# Side-chain replacements in a nanobody against ClpS

The site considered here on ClpS, the ATP-dependent Clp protease adaptor from Bacteroidia, poses a mixed chemical problem. A loop rich in aspartate and asparagine lies beside helices that carry aromatic, aliphatic and acidic side chains. A binder has to cover the nonpolar surface while giving new partners to the polar groups it shields from water.

Target sequence: MVSFSKRSEEHNREGNGNEVRTLTLHNDDINSFDHVIDVLCEVCQHDAIQAEQCAFLTHYTGSCQIKLGNMDDLILLKEQLSEQRLLVTID

Starting nanobody (VHH) sequence: EVQLVESGGGLVQPGGSLTLSCAASGFTVSSSYMAWYRQAPGKKRELVAYIFKTGYTFYMDSVKGRFTISRDNAKNSVYLQMNSLRAEDTAVYYCAKIDGSASMGRPEDFDYWGQGTLVTVSS

Predicted starting complex, target first:
């Protein structure tokens, strides 16, 4: 009888197989500048200048990279940001 | 009511300097997101420089090092100092206020703009 040990593999989408990933904020027509800035400060620990720059760049260019980290850390941030209705992706 | 009045445009030779002014009324410039945009003939309006509520500034690469945005809270005014002017800087320059409560995706739908001031860089 052949028996294999059970293992958890999170071979999920969200990334292309590397440890360091990027959390990106995308422009939308729902959130105000003030709301986005406040959420970035609270959730991502941005200071006021960094949050303003990210909100403006997101508006002007369509998106802004807001955090680097491993998938586990970024998934938690993505959940918190999505709860605040921000449009974010991990790649 | 929000009003923005640009002034200071004119004809200048390449390499020259010019200071644009934007007199604001109906709001406080120091508590607002303020910007200068420009529109050359036949082109889309483009951002030139931005000044945040915090006082931090942002510039397009094409003007970085040559232009300086600033504000004077006592005069409720915003300025654009333009140095080392080039022919490609020829445009109508607009002062703009971005409402922080406006949608991030559609701030230009709710932005306030001045009438513009023409800058011509020509020998």
């Amino acid at each position: 009888m052949v028996s294999f040990s059970k293992r958890s593999e999170e071979h999920n989408r969200e990334g292309n197989g590397n440890e360091v990933r990027t959390l990106t904020l995308h422009n939308d027509d729902i959130n105000s500048f003030d709301h986005v800035i406040d959420v970035l400060c609270e959730v991502c620990q941005h200071d006021a200048i960094q949050a303003e720059q990210c909100a403006f760049l997101t508006h002007y260019t369509g998106s802004c990279q807001i955090k680097l980290g491993n998938m586990d850390d970024l998934i938690l941030l993505k959940e918190q940001l999505s709860e605040q209705r921000l449009l974010v992706t991990i790649d | 009511e929000v009003q923005l009045v640009e002034s200071g445009g004119g004809l200048v030779q390449p390499g020259g300097s010019l200071t644009l002014s934007c007199a604001a009324s109906g709001f406080t410039v120091s508590s607002s997101y303020m910007a200068w945009y420009r529109q050359a003939p036949g082109k889309k309006r483009e951002l030139v420089a931005y000044i945040f509520k915090t006082g931090y500034t942002f510039y397009m690469d094409s003007v970085k090092g040559r232009f300086t945005i600033s504000r004077d809270n006592a005069k409720n005014s915003v300025y654009l100092q333009m140095n080392s002017l080039r022919a490609e800087d020829t445009a109508v320059y607009y002062c703009a206020k971005i409402d922080g409560s406006a949608s991030m995706g559609r701030p230009e739908d709710f932005d306030y703009w001045g009438q513009g001031t023409l800058v011509t860089v020509s020998s």

All structures and effects on binding described here come from computation rather than measurement. Each variant is compared with the reference, the best design up to that point. Numbering is sequential along each chain and follows no antibody scheme. Target residues are labelled as such, and all others belong to the binder.

## 1. G100→Y

G100 lies in CDR3, and its contacts are unknown because the starting design cannot be placed reliably on the target. Tyrosine here is predicted to impair binding. The variant's placement is also uncertain, so no contact explains the result, and the starting design remains the reference.

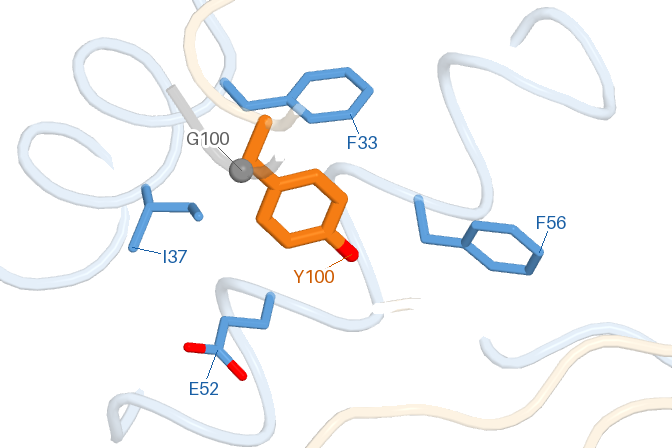
G100→Y near target F33, I37, E52 and F56, with the old binder laid onto the new pose (old side chain gray, new side chain orange, target residues blue). These views use one predicted model apiece and draw its polar contacts as dashes; the text goes by what most predictions agree on, which may be fewer bonds.

## 2. T57→A

T57, in CDR2, likewise has no assignable partner. Trimming it to alanine is predicted to improve binding, and the variant becomes the reference. A57 makes no consistent contact with the target, so the benefit may be indirect, perhaps through the way CDR2 settles without a β-branched side chain.

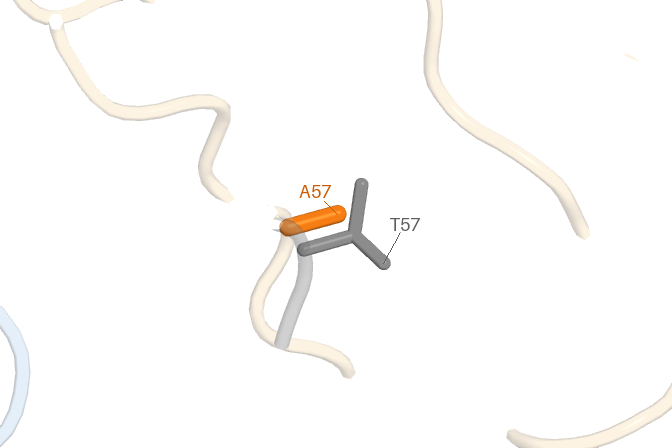
T57→A, with no target residue close enough to be drawn.

## 3. Y33→N

In the reference, Y33 of CDR1 hydrogen-bonds to target D34 and rests against target I37, E52 and F56. Asparagine is predicted to impair binding greatly, and Y33 stays. The variant has no dependable binding mode. Although asparagine can form hydrogen bonds, it is probably too short to reach the carboxylate and too small to cover the same surface.

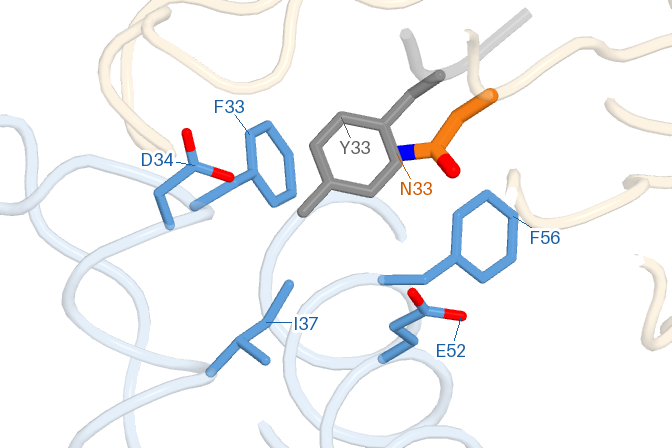
Y33→N among target F33, D34, I37, E52 and F56.

## 4. Y33→F

This replacement keeps the ring that lies against target I37, E52 and F56 but removes the hydroxyl available to target D34. It is predicted to impair binding and is not kept. The complex is again poorly defined. Since only an oxygen atom is lost, the hydroxyl and its hydrogen bond appear to matter in addition to the ring.

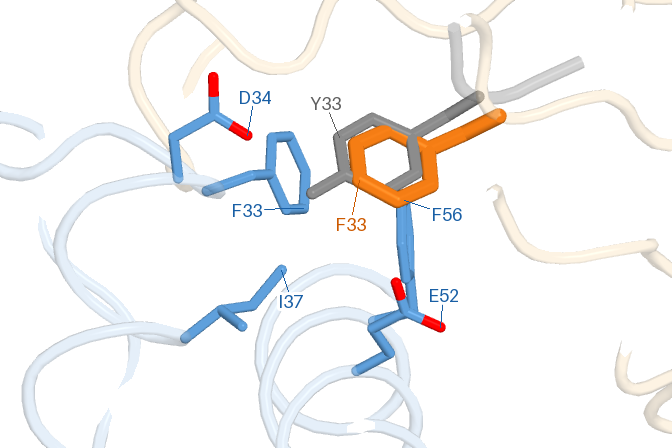
Y33→F among target F33, D34, I37, E52 and F56.

## 5. S103→P

S103, in CDR3, touches target D29 in the acidic loop and hydrogen-bonds to its backbone. Proline is predicted to improve binding and is carried forward. P103 still lies against target D29, although the hydrogen bond is gone. Proline restricts backbone rotation, so it may hold CDR3 in a suitable shape and more than repay the lost bond.

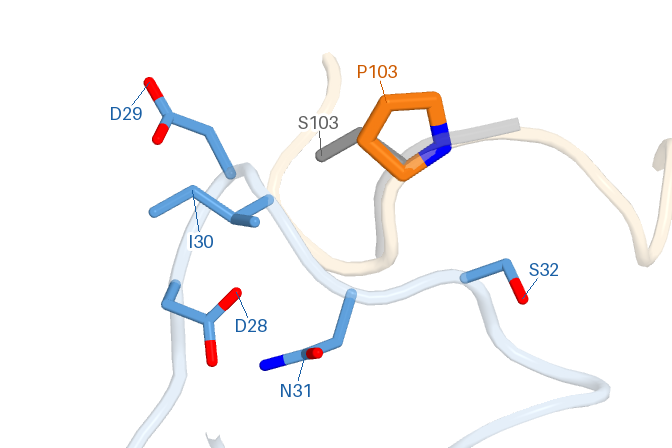
S103→P beside target D28, D29, I30, N31 and S32.

## 6. Y59→M + G100→K

Y59 of CDR2 has no lasting contact with the target, whereas G100 forms main-chain hydrogen bonds with the backbone of target F33 and D34. Together, the replacements are predicted to impair binding severely, and neither is retained. No reliable pose emerges. Lysine may crowd a place where the two backbones meet, but its effect cannot be separated from that of the methionine.

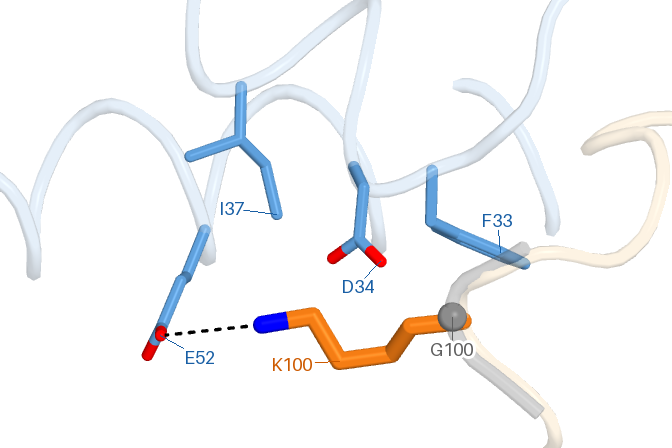
G100→K near target F33, D34, I37 and E52.

## 7. R106→G

R106, in CDR3, leans on target F33. Removing its side chain is predicted to improve binding, making this variant the reference. G106 only grazes target D29 and H59, so new contacts do not account for the gain. The long, charged arginine may cost more to accommodate than its packing returns, even near an acidic loop.

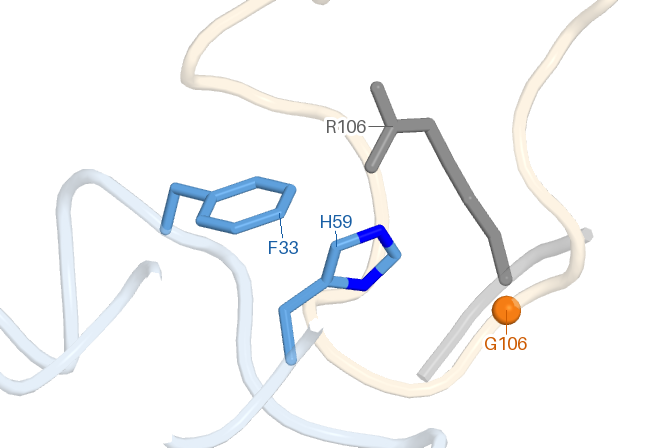
R106→G beside target F33 and H59.

## 8. F52→D

F52 of CDR2 lies across target E52, Q53 and F56 on a helix face. Aspartate is predicted to impair binding strongly, so the reference stands.

D52 touches only target E52, bringing two negative charges together. K53 loses its salt bridge to target D34, and T54 loses its hydrogen bonds to target E52. New contacts from Y37 to target Y60, and from Y50 and F58 to target Q53, do not compensate. Charge repulsion and the loss of aromatic packing are the likely causes.

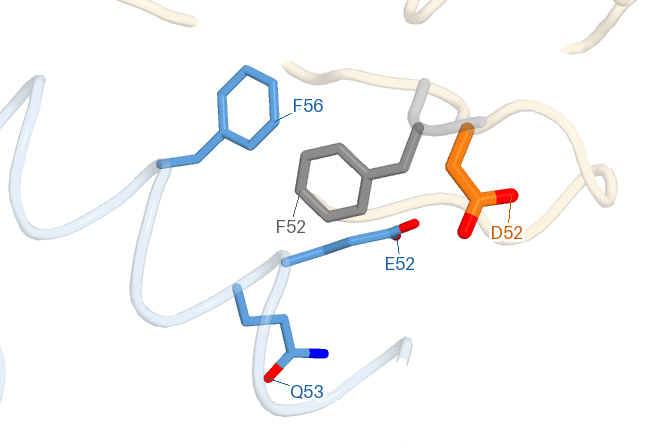
F52→D facing target E52, Q53 and F56.

## 9. G106→S

The glycine now at position 106 makes only glancing contact with target D29 and H59. Serine is predicted to improve binding and enters the reference. It brushes the same residues just as lightly, leaving the gain unexplained by contacts. One possibility is that serine limits the loop's flexibility without bringing back the bulk and charge of arginine.

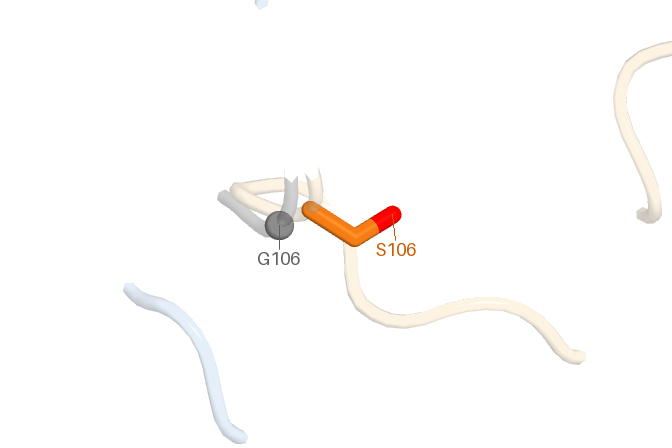
G106→S, with no target residue near enough to appear.

## 10. G105→H

G105, in CDR3, uses its main chain to hydrogen-bond with target N27 and with the backbone of target D28. Histidine is predicted to impair binding by a large margin, and glycine is kept. The variant cannot be positioned with confidence. A rigid imidazole ring may fit poorly against this target loop, although the result does not show that every side chain would.

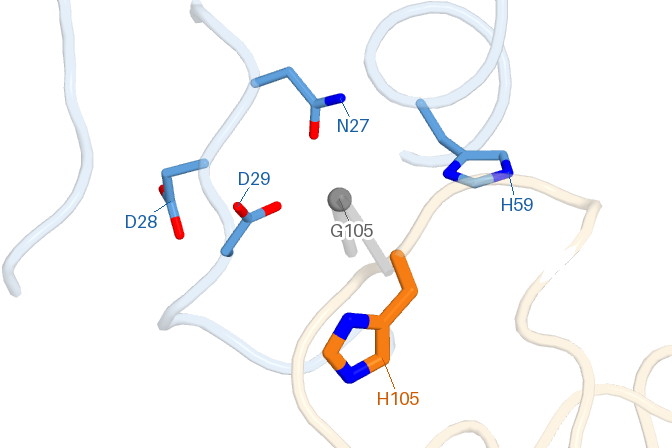
G105→H, with the variant laid onto the earlier design's pose, near target N27, D28, D29 and H59.

## 11. T54→S + M104→G

T54 of CDR2 contacts target A48, I49 and E52 and hydrogen-bonds to the glutamate. M104 of CDR3 nestles among target N27, F33, V36, A55, T58 and H59, while its main chain bonds to target H59 and the backbone of target N31.

The pair is predicted to impair binding greatly and is set aside. The resulting pose is uncertain. Emptying the largely nonpolar hollow around the methionine is a plausible cause, but the threonine's methyl group is removed too, and neither replacement is tested alone.

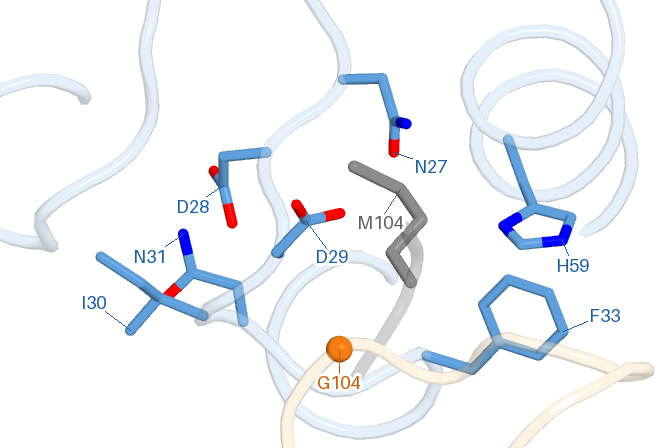
M104→G with target N27, D28, D29, I30, N31, F33 and H59.

## 12. K53→Y

K53, in CDR2, forms a salt bridge with target D34. Exchanging it for tyrosine is predicted to impair binding, so lysine stays. Y53 scarcely reaches target D34 and E52, and neighbouring T54 loses its packing against target A48 and E52 along with its main-chain bond to the latter. A flexible cation probably suits the space between these carboxylates better than a neutral ring does.

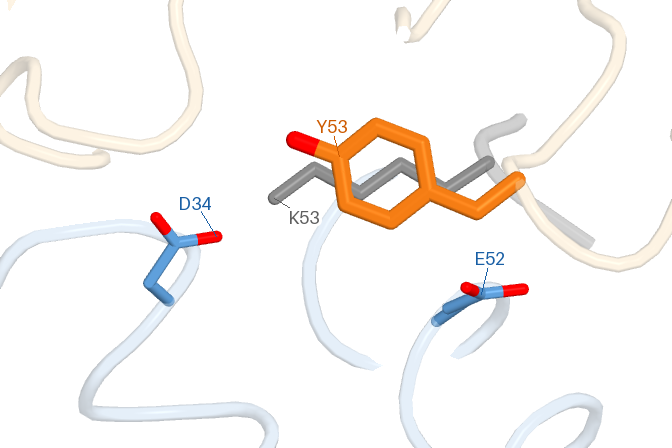
K53→Y near target D34 and E52.

## 13. F58→Y

F58 of CDR2 makes only marginal contact with target L57. Adding a hydroxyl is predicted to impair binding, and the reference is unchanged. Y58 actually sits more fully against target L57 and also reaches target Y60. The contacts therefore do not explain the outcome, and a larger footprint need not mean better predicted binding.

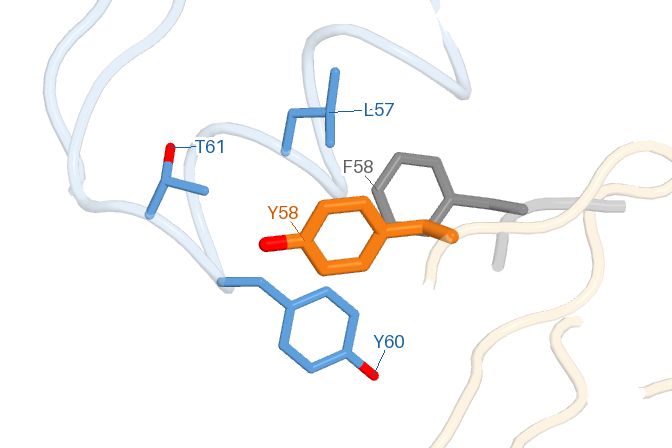
F58→Y beside target L57, Y60 and T61.

## 14. G100→Y

The replacement of variant 1 is now made in a reference where G100 pairs with the backbone of target F33 and D34. Here it is predicted to impair binding severely, and it is not adopted.

Y100 keeps the main-chain bonds, touches target D34 and hydrogen-bonds to target E52, while framework Y37 and L47 gain contacts with target Y60 and F56, respectively. However, Y33 loses its hold on target D34 and I37, and the K53 salt bridge breaks. A large side chain at position 100 seems to fit only by displacing its neighbours, which is also consistent with variants 1 and 6.

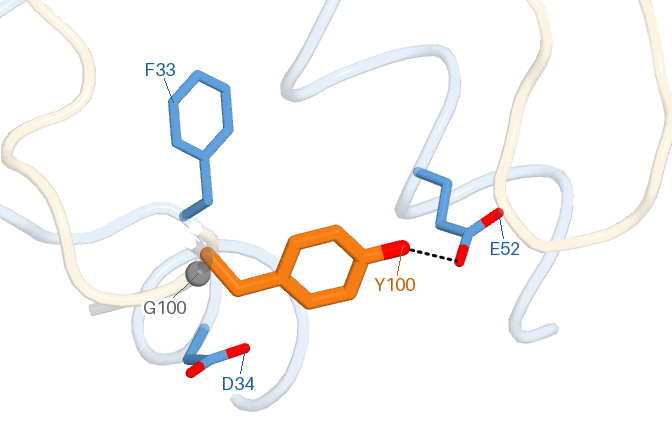
G100→Y with target F33, D34 and E52.

## 15. Y33→W

Y33 still bonds to target D34 and covers target I37, E52 and F56. The larger tryptophan is predicted to impair binding strongly, leaving tyrosine in place.

W33 contacts target F33, I37 and E52 but makes no bond to target D34. L47 and F58 now meet target F56, while T54 loosens from target E52 and M60 parts from target Y60. The indole apparently rearranges the interface without replacing the tyrosine hydroxyl.

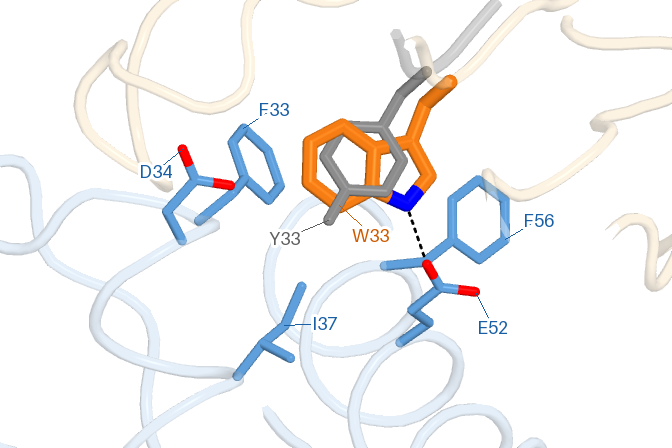
Y33→W among target F33, D34, I37, E52 and F56.

## 16. Y33→R

This replacement puts a positive charge where Y33 contacts both acidic target residues, D34 and E52, and nonpolar target I37 and F56. Arginine is predicted to impair binding greatly and is not carried forward.

R33 forms salt bridges with both carboxylates but leaves the nonpolar pair. K53 loses its own bridge to target D34, and T54 loses contacts with target A48 and E52, although L47, Y50 and F58 gain others. Charge pairing seems a poor substitute for a ring bearing a hydroxyl, a combination that none of the replacements at position 33 supplies.

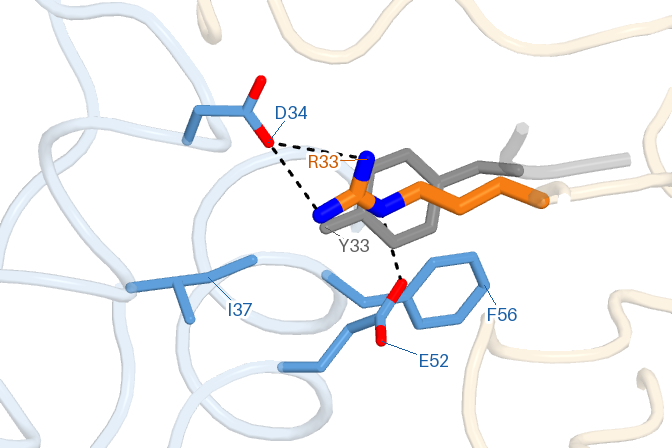
Y33→R among target D34, I37, E52 and F56.

## 17. F58→Y + D111→I

F58 just brushes target L57, and D111 of CDR3 has no persistent target partner. The two replacements together are predicted to improve binding, and both pass into the reference.

Y58 lies against target L57, Y60 and T61, while I111 makes no regular contact. Y37 gains a hydrogen bond to target Y60, and Y50 touches that ring and bonds to target E52. In exchange, F52 leaves target F56, T54 leaves target A48 and the K53 salt bridge is lost.

F58→Y alone is unfavourable on the same reference (variant 13), so D111→I makes the difference when Y58 is present. It may reshape CDR3 or help by removing negative charge from a binder facing an acidic site. Whether it would help alone is untested.

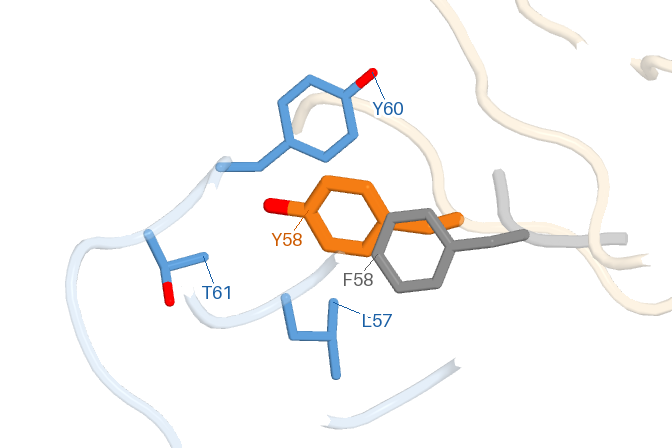
F58→Y with target L57, Y60 and T61.

## 18. G105→Q

In the current reference, G105 shares a main-chain hydrogen bond with target D28. Glutamine is predicted to leave binding essentially unchanged, and the reference keeps glycine. Q105 preserves that bond, adds others from its backbone to target N27 and D29, and lies along all three residues. The cost of ordering and desolvating glutamine may cancel these gains. Its flexibility could explain why it is tolerated where histidine is not, although the two are tested on different references.

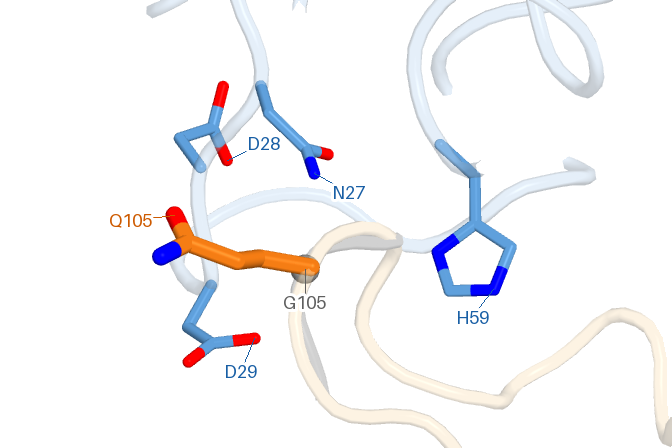
G105→Q near target N27, D28, D29 and H59.

## 19. I98→D

I98, in CDR3, sits against the rings of target F33 and F56. Aspartate is predicted to impair binding severely, and isoleucine is retained.

D98 keeps only a faint contact with target F33. Y33 also comes away from target E52 and F56, and Y50 loses its bond to target E52. The F52, K53 and T54 contacts lost in variant 17 return but do not make up the difference. The likely penalty is that of placing a carboxylate against aromatic surface in place of a nonpolar side chain.

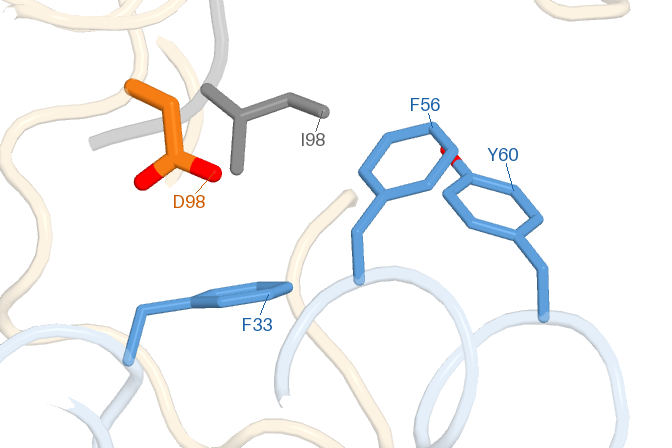
I98→D near target F33, F56 and Y60.

## The resulting design

The highest-ranked design is variant 17, which differs from the start by T57→A + F58→Y + S103→P + R106→S + D111→I. It is predicted to bind far better than the starting nanobody, and its interface is modelled with confidence.

Final sequence: EVQLVESGGGLVQPGGSLTLSCAASGFTVSSSYMAWYRQAPGKKRELVAYIFKTGYAYYMDSVKGRFTISRDNAKNSVYLQMNSLRAEDTAVYYCAKIDGSAPMGSPEDFIYWGQGTLVTVSS

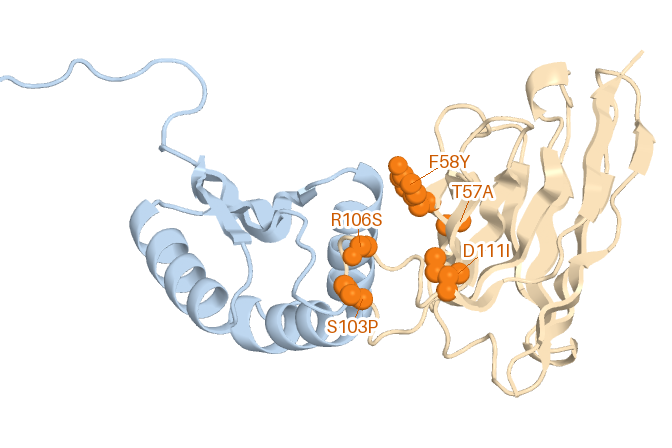
The whole final complex, with the target in pale blue, the binder in pale orange and the side chains that differ from the start as orange spheres.

## What this site asks of a binder

The predictions favor a CDR3 that combines nonpolar packing with main-chain hydrogen bonds. I98 covers target F33 and F56, P107 meets target F33 and H59, and M104 occupies the hollow lined by target F33, V36, A55, T58 and H59, although its individual contribution is not isolated. The backbones of G100, A102, M104, G105 and S106 bond to the target stretch from D28 to D34. The favored residues along this loop are glycine at 100, proline at 103, glycine or glutamine at 105, and a small neutral residue, preferably serine, at 106.

Against the helices, the predictions favor aromatic side chains. Tyrosine at 33 offers both a ring for packing and a hydroxyl for target D34, and phenylalanine at 52 lies over target E52 and Q53. Y37, L47, Y50 and Y58 surround target Y60, with Y58 favored only alongside I111. Lysine is preferred to tyrosine at 53, although its salt bridge appears dispensable. Positions without direct contact, such as 57 and 111, also influence predicted binding.

The predictions disfavor aspartate in place of nonpolar F52 or I98, bulk at 100, histidine at 105 and every tested departure from tyrosine at 33. They also give little reward for a new salt bridge or added packing in itself, particularly when it costs Y33 its contacts with the target.